# Reading an antibody interface on a pentapeptide repeat protein

One arginine stands out on our target, a bacterial pentapeptide repeat-containing protein: it alone forms salt bridges with the starting antibody Fv. All structures and binding outcomes here are computational estimates, and none has been measured.

Target: MEKMRLDGANLQRANFSYAIMQLVNLKGADLMLANLEGAHMHAANLQEANLMLANMQKINLLDADLSGANLQGANLSGAILIKAKFDGATWTDGRICAPGSIGKCL

Starting design: VH: QVQLVQSGAEVKKPGASVKVSCKASGFTPDLYFTHWVRQAPGQRLEWMGWIVIELGTTIYDAKFQGRVTITRDTSASTAYMELSSLRSEDTAVYYCARSRVEELYIYVWGQGTLVTVSS VL: DIVMTQSPDSLAVSLGERATINCKSSQSLLRLSNKKNYLAWYQQKPGQPPKLLIYWGSTRYSGVPDRFSGSGSGTDFTLTISSLQAEDVAVYYCKQSFKKNTFGGGTKVEIK

Backbone model:
């Protein structure tokens, strides 16, 4: 699924657990309630994605772009967030991430 | 026929806590946001937070973070809203309400529970 | 957080005439993946809980009379009552559900 174009796709409740998804384009995709546990998403584009209530345990988001994404209620336990961009994202607890949120929500 | 039924009116003193229940019935099996919304006399509607009863996941508005706790009893299809450290300005009607998680608009409201905080 | 601003605060309209209520959000409520505006309109009569009138900006909820219509997109939304009836006296609220939930301040509609 590397470099796959899924921008704007309706992927609610989809199961991508442990999927290989580097460089995937998921900009604006709807991943509400999706299972992304352990997915390999290095450098994926998740800008503006809807990730509400998604299972993102152990997800690898190294260098991924989640700017403007909606993460309300998502589970990020054990996630790798190194260099991930979260500018303007809605965090798991509902707060808005400040500009410059790299690897964490400021 | 979908229905949200809330517990009865409460009178509390400042500094106490109140816990209001909201029982859901008639809903098709699915995931719902169960919201809590309050309205002080003569004031606007104010969203407090939601729970997904089946998952236990909660989100609170920043204004209420630290004072509100929303919990559930899954087997009873019931949500609870507890507000602590009550002040006179917490006097309001407290509503529960539901939206489907995919649609996000509220389409069912409980009857409301008047909570009065007076010394 | 998204700020919702309603206007006017109150509105007096003769029976059978048009009532127009505006709602503005501080951010776009349009989700590009499905082209829906996450804006709803509610009617509230004294002593009653609110009732849903319009969802996704312009979709009339089941059982709502067709004199109620919603329009607008993005940040600017309008609720129109094409021919005001006596039972339409109420306070009307817009609400966004794009990021968390925020109600507008309400518009009280009365008969002139």
């Amino acid at each position: 699924m590397e470099k796959m174009r899924l921008d704007g796709a309706n992927l609610q409740r989809a199961n991508f657990s442990y999927a290989i998804m580097q460089l995937v384009n998921l900009k604006g995709a709807d991943l509400m309630l999706a299972n992304l546990e352990g997915a390999h998403m290095h450098a994926a584009n998740l800008q503006e994605a809807n990730l509400m209530l998604a299972n993102m345990q152990k997800i690898n988001l190294l260098d991924a772009d989640l700017s403007g994404a909606n993460l309300q209620g998502a589970n990020l336990s054990g996630a790798i967030l190194i260099k991930a961009k979260f500018d303007g994202a809605t965090w798991t607890d509902g707060r808005i991430c400040a500009p410059g949120s790299i690897g964490k929500c400021l | 026929q979908v229905q949200l039924v809330q517990s009865g009116a409460e009178v509390k003193k400042p500094g106490a806590s109140v816990k209001v229940s909201c029982k859901a019935s008639g809903f098709t099996p699915d995931l719902y946001f169960t919201h809590w919304v309050r309205q002080a006399p003569g004031q606007r509607l104010e969203w407090m937070g939601w729970i997904v009863i089946e998952l236990g996941t909660t989100i609170y508005d920043a204004k209420f973070q630290g004072r509100v706790t929303i919990t559930r009893d899954t087997s009873a299809s019931t949500a609870y809203m507890e507000l602590s450290s009550l002040r006179s300005e917490d006097t309001a009607v407290y509503y529960c309400a539901r939206s489907r998680v995919e649609e996000l608009y509220i389409y069912v409201w409980g009857q409301g529970t008047l909570v009065t905080v007076s010394s | 957080d998204i700020v919702m601003t309603q206007s006017p605060d109150s509105l007096a309209v003769s029976l059978g005439e048009r009532a127009t209520i505006n709602c503005k959000s501080s951010q776009s409520l349009l989700r590009l993946s499905n082209k829906k505006n996450y804006l709803a309109w509610y009617q509230q009569k004294p002593g009653q809980p609110p009732k849903l009138l319009i969802y996704w900006g312009s979709t009339r909820y089941s059982g709502v009379p067709d004199r109620f219509s919603g329009s607008g997109s993005g940040t600017d939304f309008t609720l129109t009552i094409s021919s005001l009836q006596a039972e339409d006296v109420a306070v009307y609220y817009c609400k966004q559900s794009f990021k968390k939930n925020t109600f507008g301040g309400g518009t009280k509609v009365e008969i002139k």

Numbering runs sequentially along each chain, and residues without a chain label are the target's. That arginine, R13, pairs with heavy-chain D30 and E102. The heavy chain also covers a greasy patch of L33, M52 and L53, while light-chain K100 meets G94. Each trial modifies the parent, our best design so far, and only an improvement replaces it.

## Trial 1

Can you tell me if heavy-chain F33->W and T57->L, with light-chain K99->Q, compromise binding?

Prediction: Yes, severely.

In the parent, heavy-chain F33 (CDR-H1) rests on M52 and L53, heavy-chain T57 (CDR-H2) on L53 and G73, and light-chain K99 (CDR-L3) grazes T90. The variant cannot be placed reliably on the target, so no new contacts explain the loss.

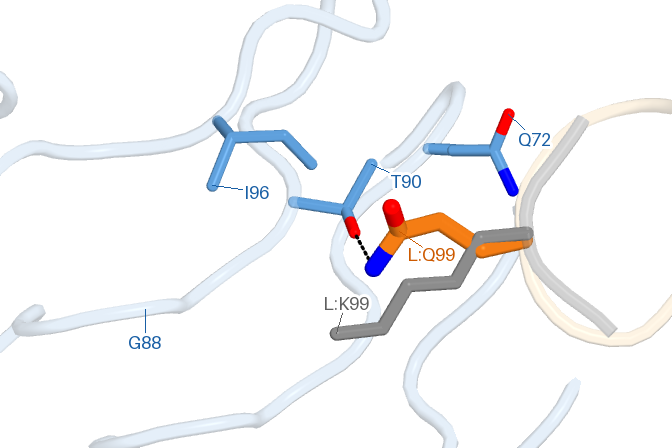
Light-chain K99->Q near Q72, G88, T90 and I96, with the old side chain gray, the new orange and the target blue. The close-ups each come from a single predicted structure, whose polar contacts are dashed; only those that persist from model to model count as bonds in the text.

## Trial 2

Would heavy-chain D30->E and L31->W, with light-chain F98->Q, bind better or worse than the parent?

Prediction: Worse.

In CDR-H1, the longer glutamate loses the R13 salt bridge, while tryptophan lies against L33 as leucine did. The CDR-L3 glutamine only brushes N70 and Q72, and heavy-chain E102 leaves Q12. No single substitution can be blamed.

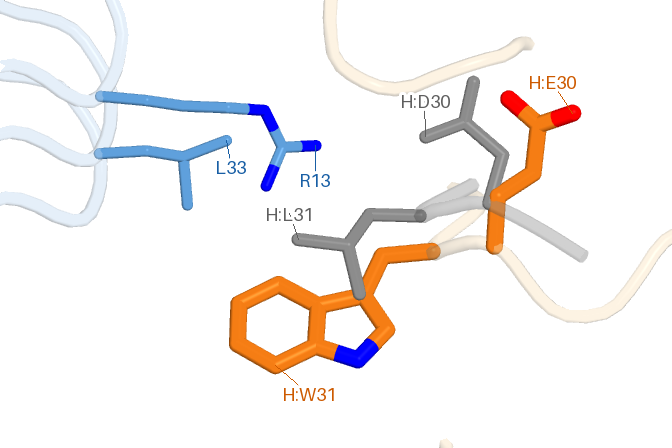
Heavy-chain L31->W and D30->E with target R13 and L33.

## Trial 3

How will heavy-chain F33->I and L104->E, with light-chain K100->G, affect complex formation?

Prediction: Complex formation is disfavoured.

Isoleucine scarcely reaches M52, where the ring covered both M52 and L53, and the CDR-H3 glutamate brings charge near two methionines. Glycine gives up lysine's hydrogen bond and packing with G94. Heavy-chain W50 now meets M52, apparently without compensating.

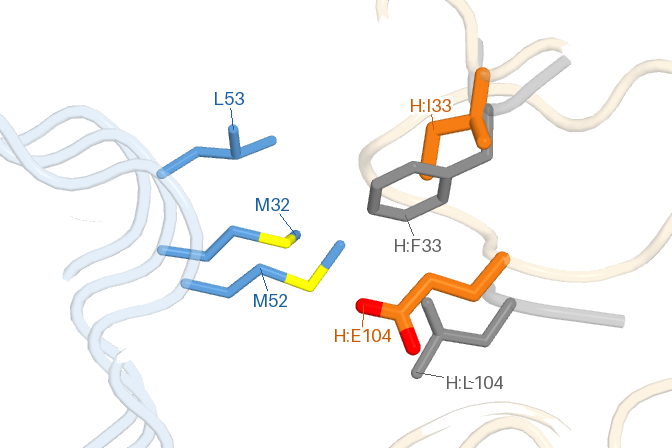
Heavy-chain F33->I and L104->E with target M32, M52 and L53.

## Trial 4

Is the antibody a worse binder after heavy-chain T57->I with light-chain R31->T and F98->S?

Prediction: No, it binds better, and becomes the parent.

Isoleucine keeps threonine's contacts with L53 and G73, while CDR-L1 gives up a faint touch on N50. Light-chain S98 and K100 both gain backbone hydrogen bonds to Q72, though the bond to G94 goes, and light-chain L32 reaches E48. Removing the bulky ring may let CDR-L3 settle against Q72.

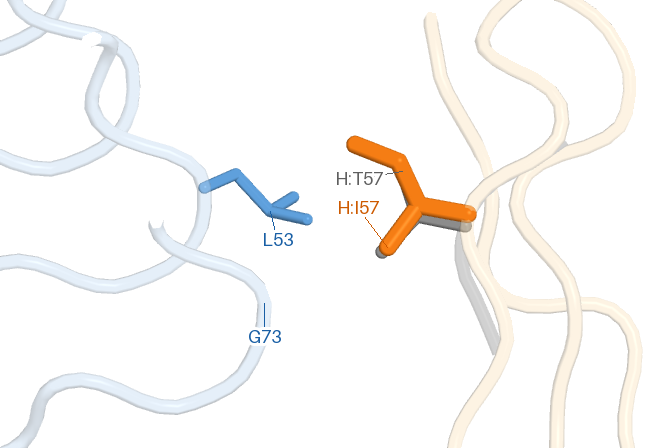
Heavy-chain T57->I with target L53 and G73.

## Trial 5

What do heavy-chain L31->E and L104->M, with light-chain S33->R, do to binding?

Prediction: They greatly impair it.

Glutamate trades packing on L33 for a salt bridge to R13, methionine settles against M52, and the CDR-L1 arginine adds a salt bridge where serine simply touched target D30. These contacts hardly explain the drop, although exposed ion pairs often repay little of the cost of shedding water.

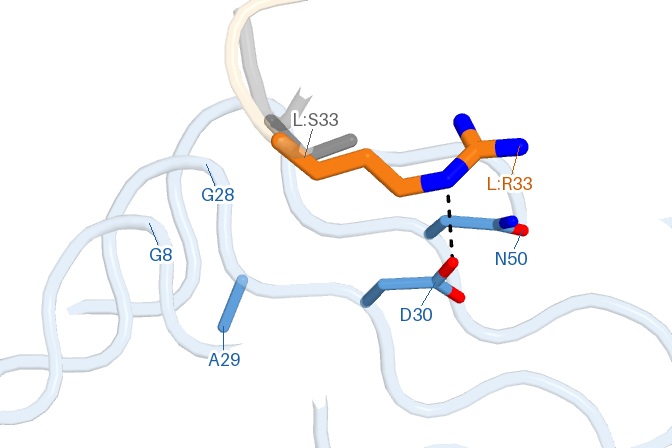
Light-chain S33->R near target G28, D30 and N50.

## Trial 6

Can you tell me if heavy-chain D30->T and I59->L, with light-chain K99->H, compromise binding?

Prediction: No, binding is intact.

Threonine drops the R13 salt bridge. The CDR-H2 leucine keeps Q72 and D93 and adds G94, while histidine swaps packing on I96 for a hydrogen bond to T90. The changes may cancel, or each may matter little.

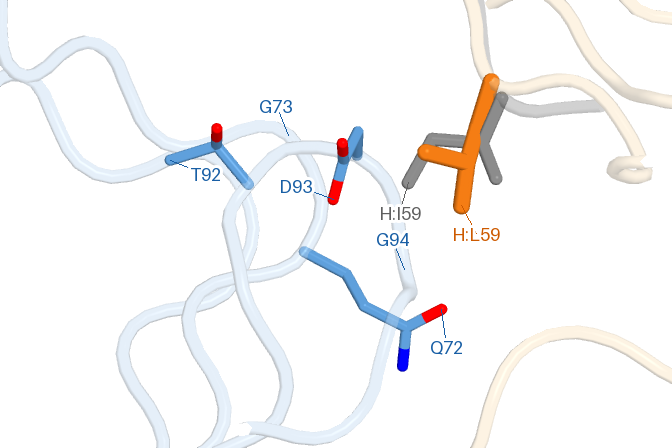
Heavy-chain I59->L near target Q72, D93 and G94.

## Trial 7

Would heavy-chain E102->S with light-chain K99->Y and K100->Q bind better or worse than the parent?

Prediction: Much worse.

Serine removes the CDR-H3 salt bridge to R13. Tyrosine leaves I96 and only skims Q72 and T90, while glutamine keeps G94 but loses the backbone bond to Q72. Three contacts fail together, so their costs cannot be separated.

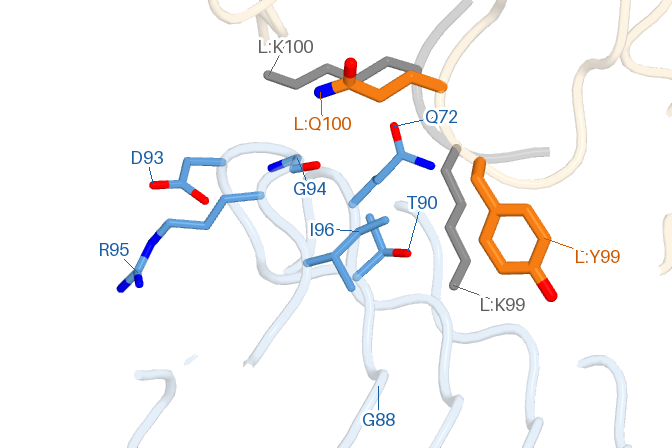
Light-chain K100->Q and K99->Y near target Q72, T90, G94 and I96.

## Trial 8

How will light-chain K99->T affect complex formation?

Prediction: Complex formation is favoured, and we carry this substitution forward.

Lysine lay against I96. Threonine keeps that contact, adds packing on T90 and hydrogen-bonds to it. This lone substitution earns the credit, probably because a compact side chain bearing both a methyl and a hydroxyl suits these two strand residues.

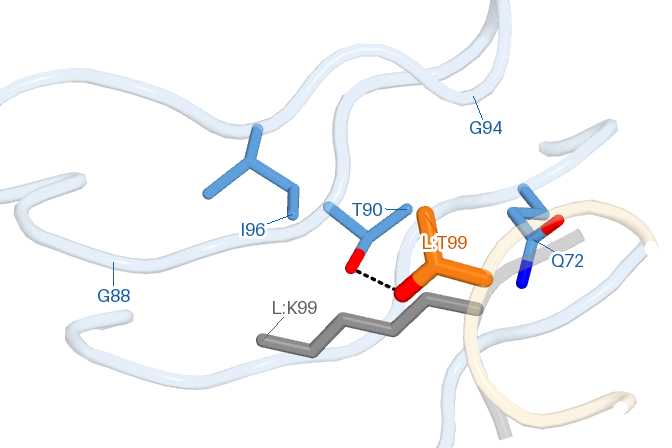
Light-chain K99->T near target T90 and I96.

## Trial 9

Is the antibody a worse binder after light-chain L32->S?

Prediction: No, it binds about the same.

Leucine in CDR-L1 spans K27, G28 and E48. Serine keeps only E48 but hydrogen-bonds to it, while heavy-chain E102 and L104 gain packing on M32 and M52, respectively. These gains plausibly offset the lost surface.

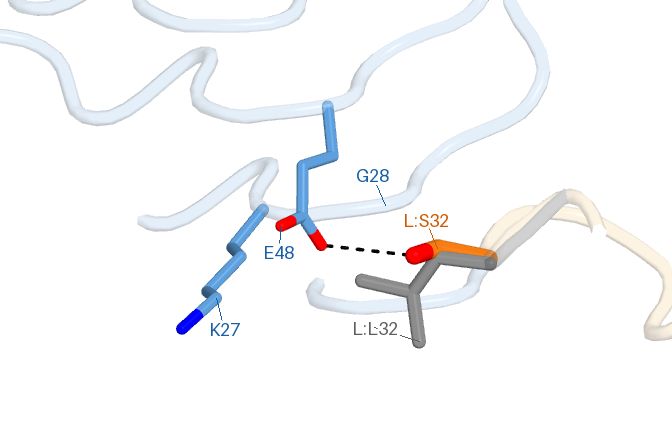
Light-chain L32->S with target K27, G28 and E48.

## Trial 10

What do light-chain L32->R, S33->D and S98->D do to binding?

Prediction: They sharply impair it.

Arginine keeps G28 and E48 but loses K27. Light-chain D33 abandons target D30, possibly through repulsion between like charges. Light-chain D98 preserves the backbone bond to Q72, though its charge may carry a cost.

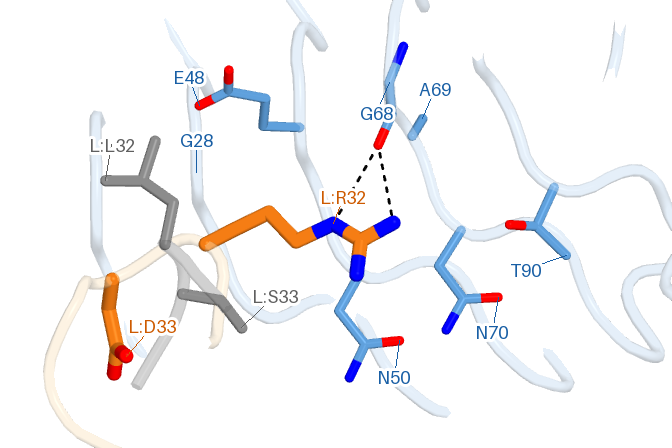
Light-chain L32->R and S33->D near target G28, E48 and N50.

## Trial 11

Can you tell me if light-chain S98->T compromises binding?

Prediction: No, binding is essentially unchanged.

Both residues make the backbone hydrogen bond to Q72. That bond needs no particular side-chain group, and the extra methyl appears to be tolerated.

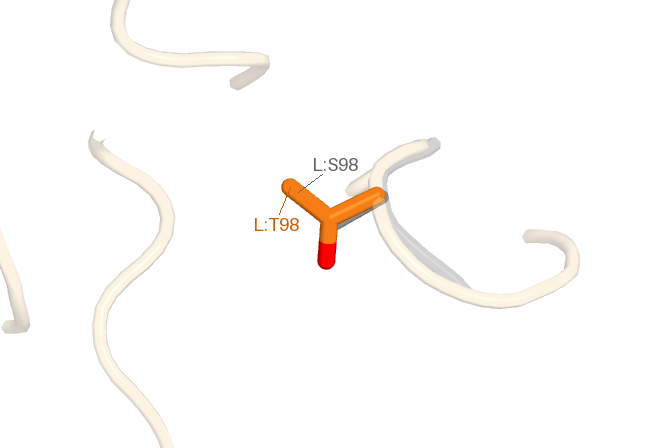
Light-chain S98->T, with no target residue close enough to be drawn.

## Trial 12

Would heavy-chain I59->V with light-chain T99->L bind better or worse than the parent?

Prediction: Far worse.

The shorter valine loosens its hold on Q72 and D93. Leucine still covers T90 and I96 but has no hydroxyl to bond with T90. Light-chain S98 and K100 both lose their bonds to Q72, suggesting that this part of the interface shifts as a unit.

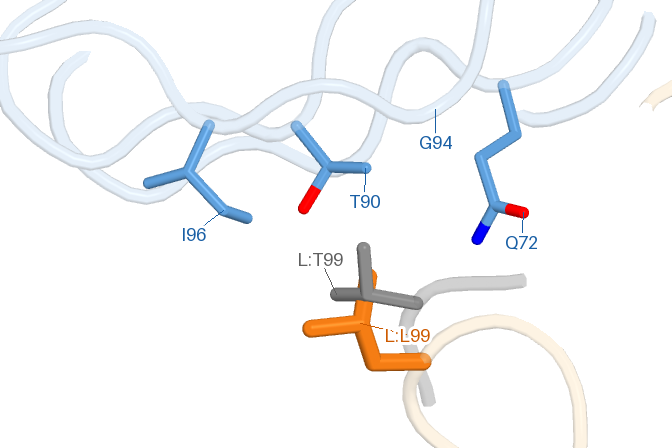
Light-chain T99->L near target Q72, T90 and I96.

## Trial 13

How will light-chain Q27->V, L32->E and S98->G affect complex formation?

Prediction: Complex formation is strongly disfavoured.

The original residues respectively graze I96, cover K27, G28 and E48, and bond to Q72. No dependable binding arrangement emerges for the variant. Glutamate might repel E48 and glycine might loosen CDR-L3, but both ideas are conjecture.

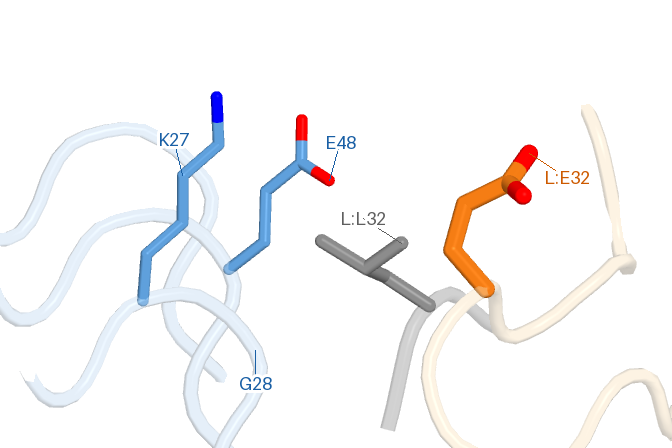
Light-chain L32->E laid onto the parent's pose, with target K27, G28 and E48.

## Trial 14

Is the antibody a worse binder after heavy-chain S99->N with light-chain T31->R?

Prediction: No, it binds better, and both substitutions enter the parent.

The CDR-H3 position makes no lasting target contact either way. The restored CDR-L1 arginine reaches where threonine did not, lying against N70 and hydrogen-bonding to T90, while heavy-chain L104 closes on M52. Arginine is the more visible contributor, but asparagine could help by shaping its loop.

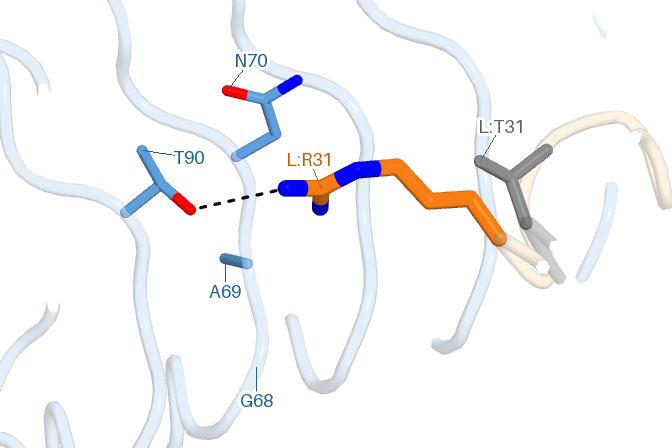
Light-chain T31->R near target N70 and T90.

## Trial 15

What does heavy-chain D30->R do to binding?

Prediction: It leaves binding about unchanged.

The R13 salt bridge disappears, and arginine finds no stable partner. This bridge therefore seems dispensable, which suggests that its loss is not what hurts in trial 2.

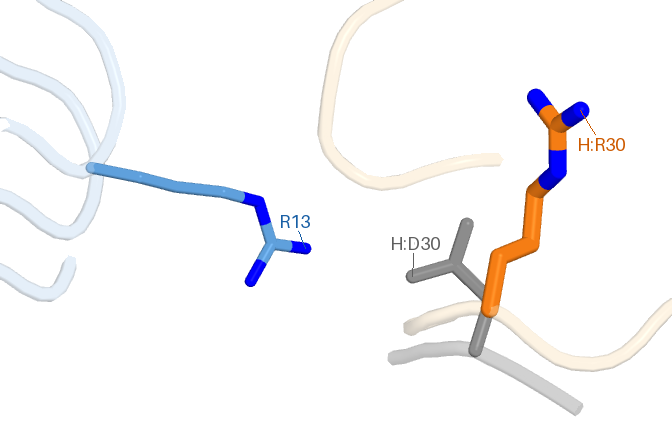
Heavy-chain D30->R with target R13.

## Trial 16

Can you tell me if heavy-chain V52->I and L104->K, with light-chain S33->Q, compromise binding?

Prediction: Yes, heavily.

The CDR-H2 isoleucine still meets L53, but lysine loses leucine's packing on M52. Glutamine moves from target D30 to G28, N50 and the E48 backbone, while light-chain L32 lets go of K27 and G28. Charge beside the methionines and crowding in CDR-L1 are both plausible causes.

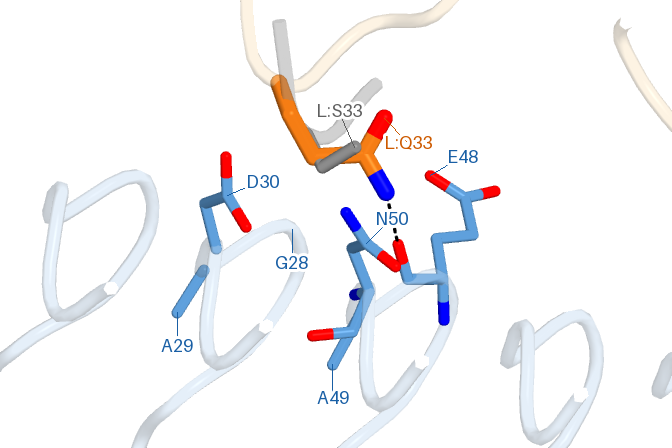
Light-chain S33->Q near target G28, D30, E48 and N50.

## Trial 17

Would heavy-chain I57->T bind better or worse than the parent?

Prediction: Neither; about the same.

Both branched side chains rest on L53 and G73. This reversal, with the return of light-chain R31, points to light-chain F98->S as the likeliest source of trial 4's gain, although that substitution is never tested alone.

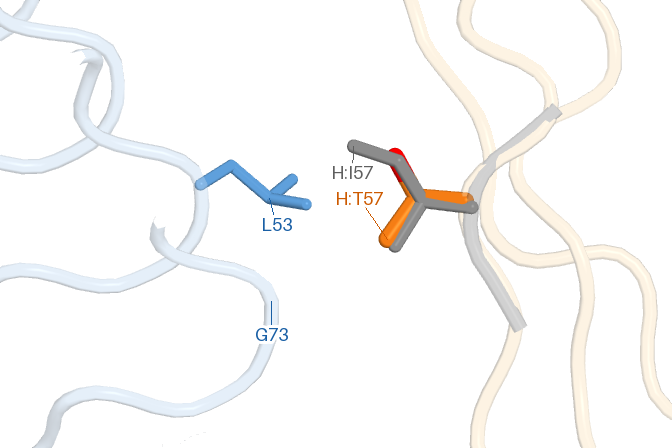
Heavy-chain I57->T with target L53 and G73.

## What this target wants

The best design comes from trial 14, with a confidently modelled interface and far better predicted binding than the start. It carries heavy-chain T57->I and S99->N and light-chain F98->S and K99->T.

Final design: VH: QVQLVQSGAEVKKPGASVKVSCKASGFTPDLYFTHWVRQAPGQRLEWMGWIVIELGITIYDAKFQGRVTITRDTSASTAYMELSSLRSEDTAVYYCARNRVEELYIYVWGQGTLVTVSS VL: DIVMTQSPDSLAVSLGERATINCKSSQSLLRLSNKKNYLAWYQQKPGQPPKLLIYWGSTRYSGVPDRFSGSGSGTDFTLTISSLQAEDVAVYYCKQSSTKNTFGGGTKVEIK

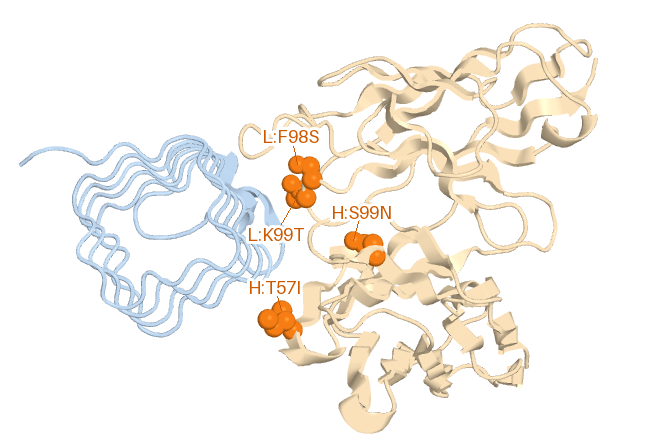
The final complex, target pale blue and binder pale orange, with side chains that differ from the start as orange spheres.

The predictions favor hydrophobic cover for L33, M32, M52 and L53, supplied by heavy-chain L31, F33, V52, V101 and L104, with isoleucine or threonine at heavy-chain 57. Heavy-chain E102 pairs with R13, while heavy-chain D30 appears optional.

Around Q72, T90 and I96, they favor serine or threonine at light-chain 98, threonine at light-chain 99, and keeping light-chain R31 and K100 and heavy-chain I59. The backbone bonds to Q72 look worth protecting. Near E48 and target D30, leucine or serine serves at light-chain 32, and serine at light-chain 33.

With the caution that these substitutions come in groups, the predictions argue against replacing heavy-chain F33, charging heavy-chain 104 or light-chain 32, enlarging or charging light-chain 33, and trading hydrophobic packing for extra salt bridges.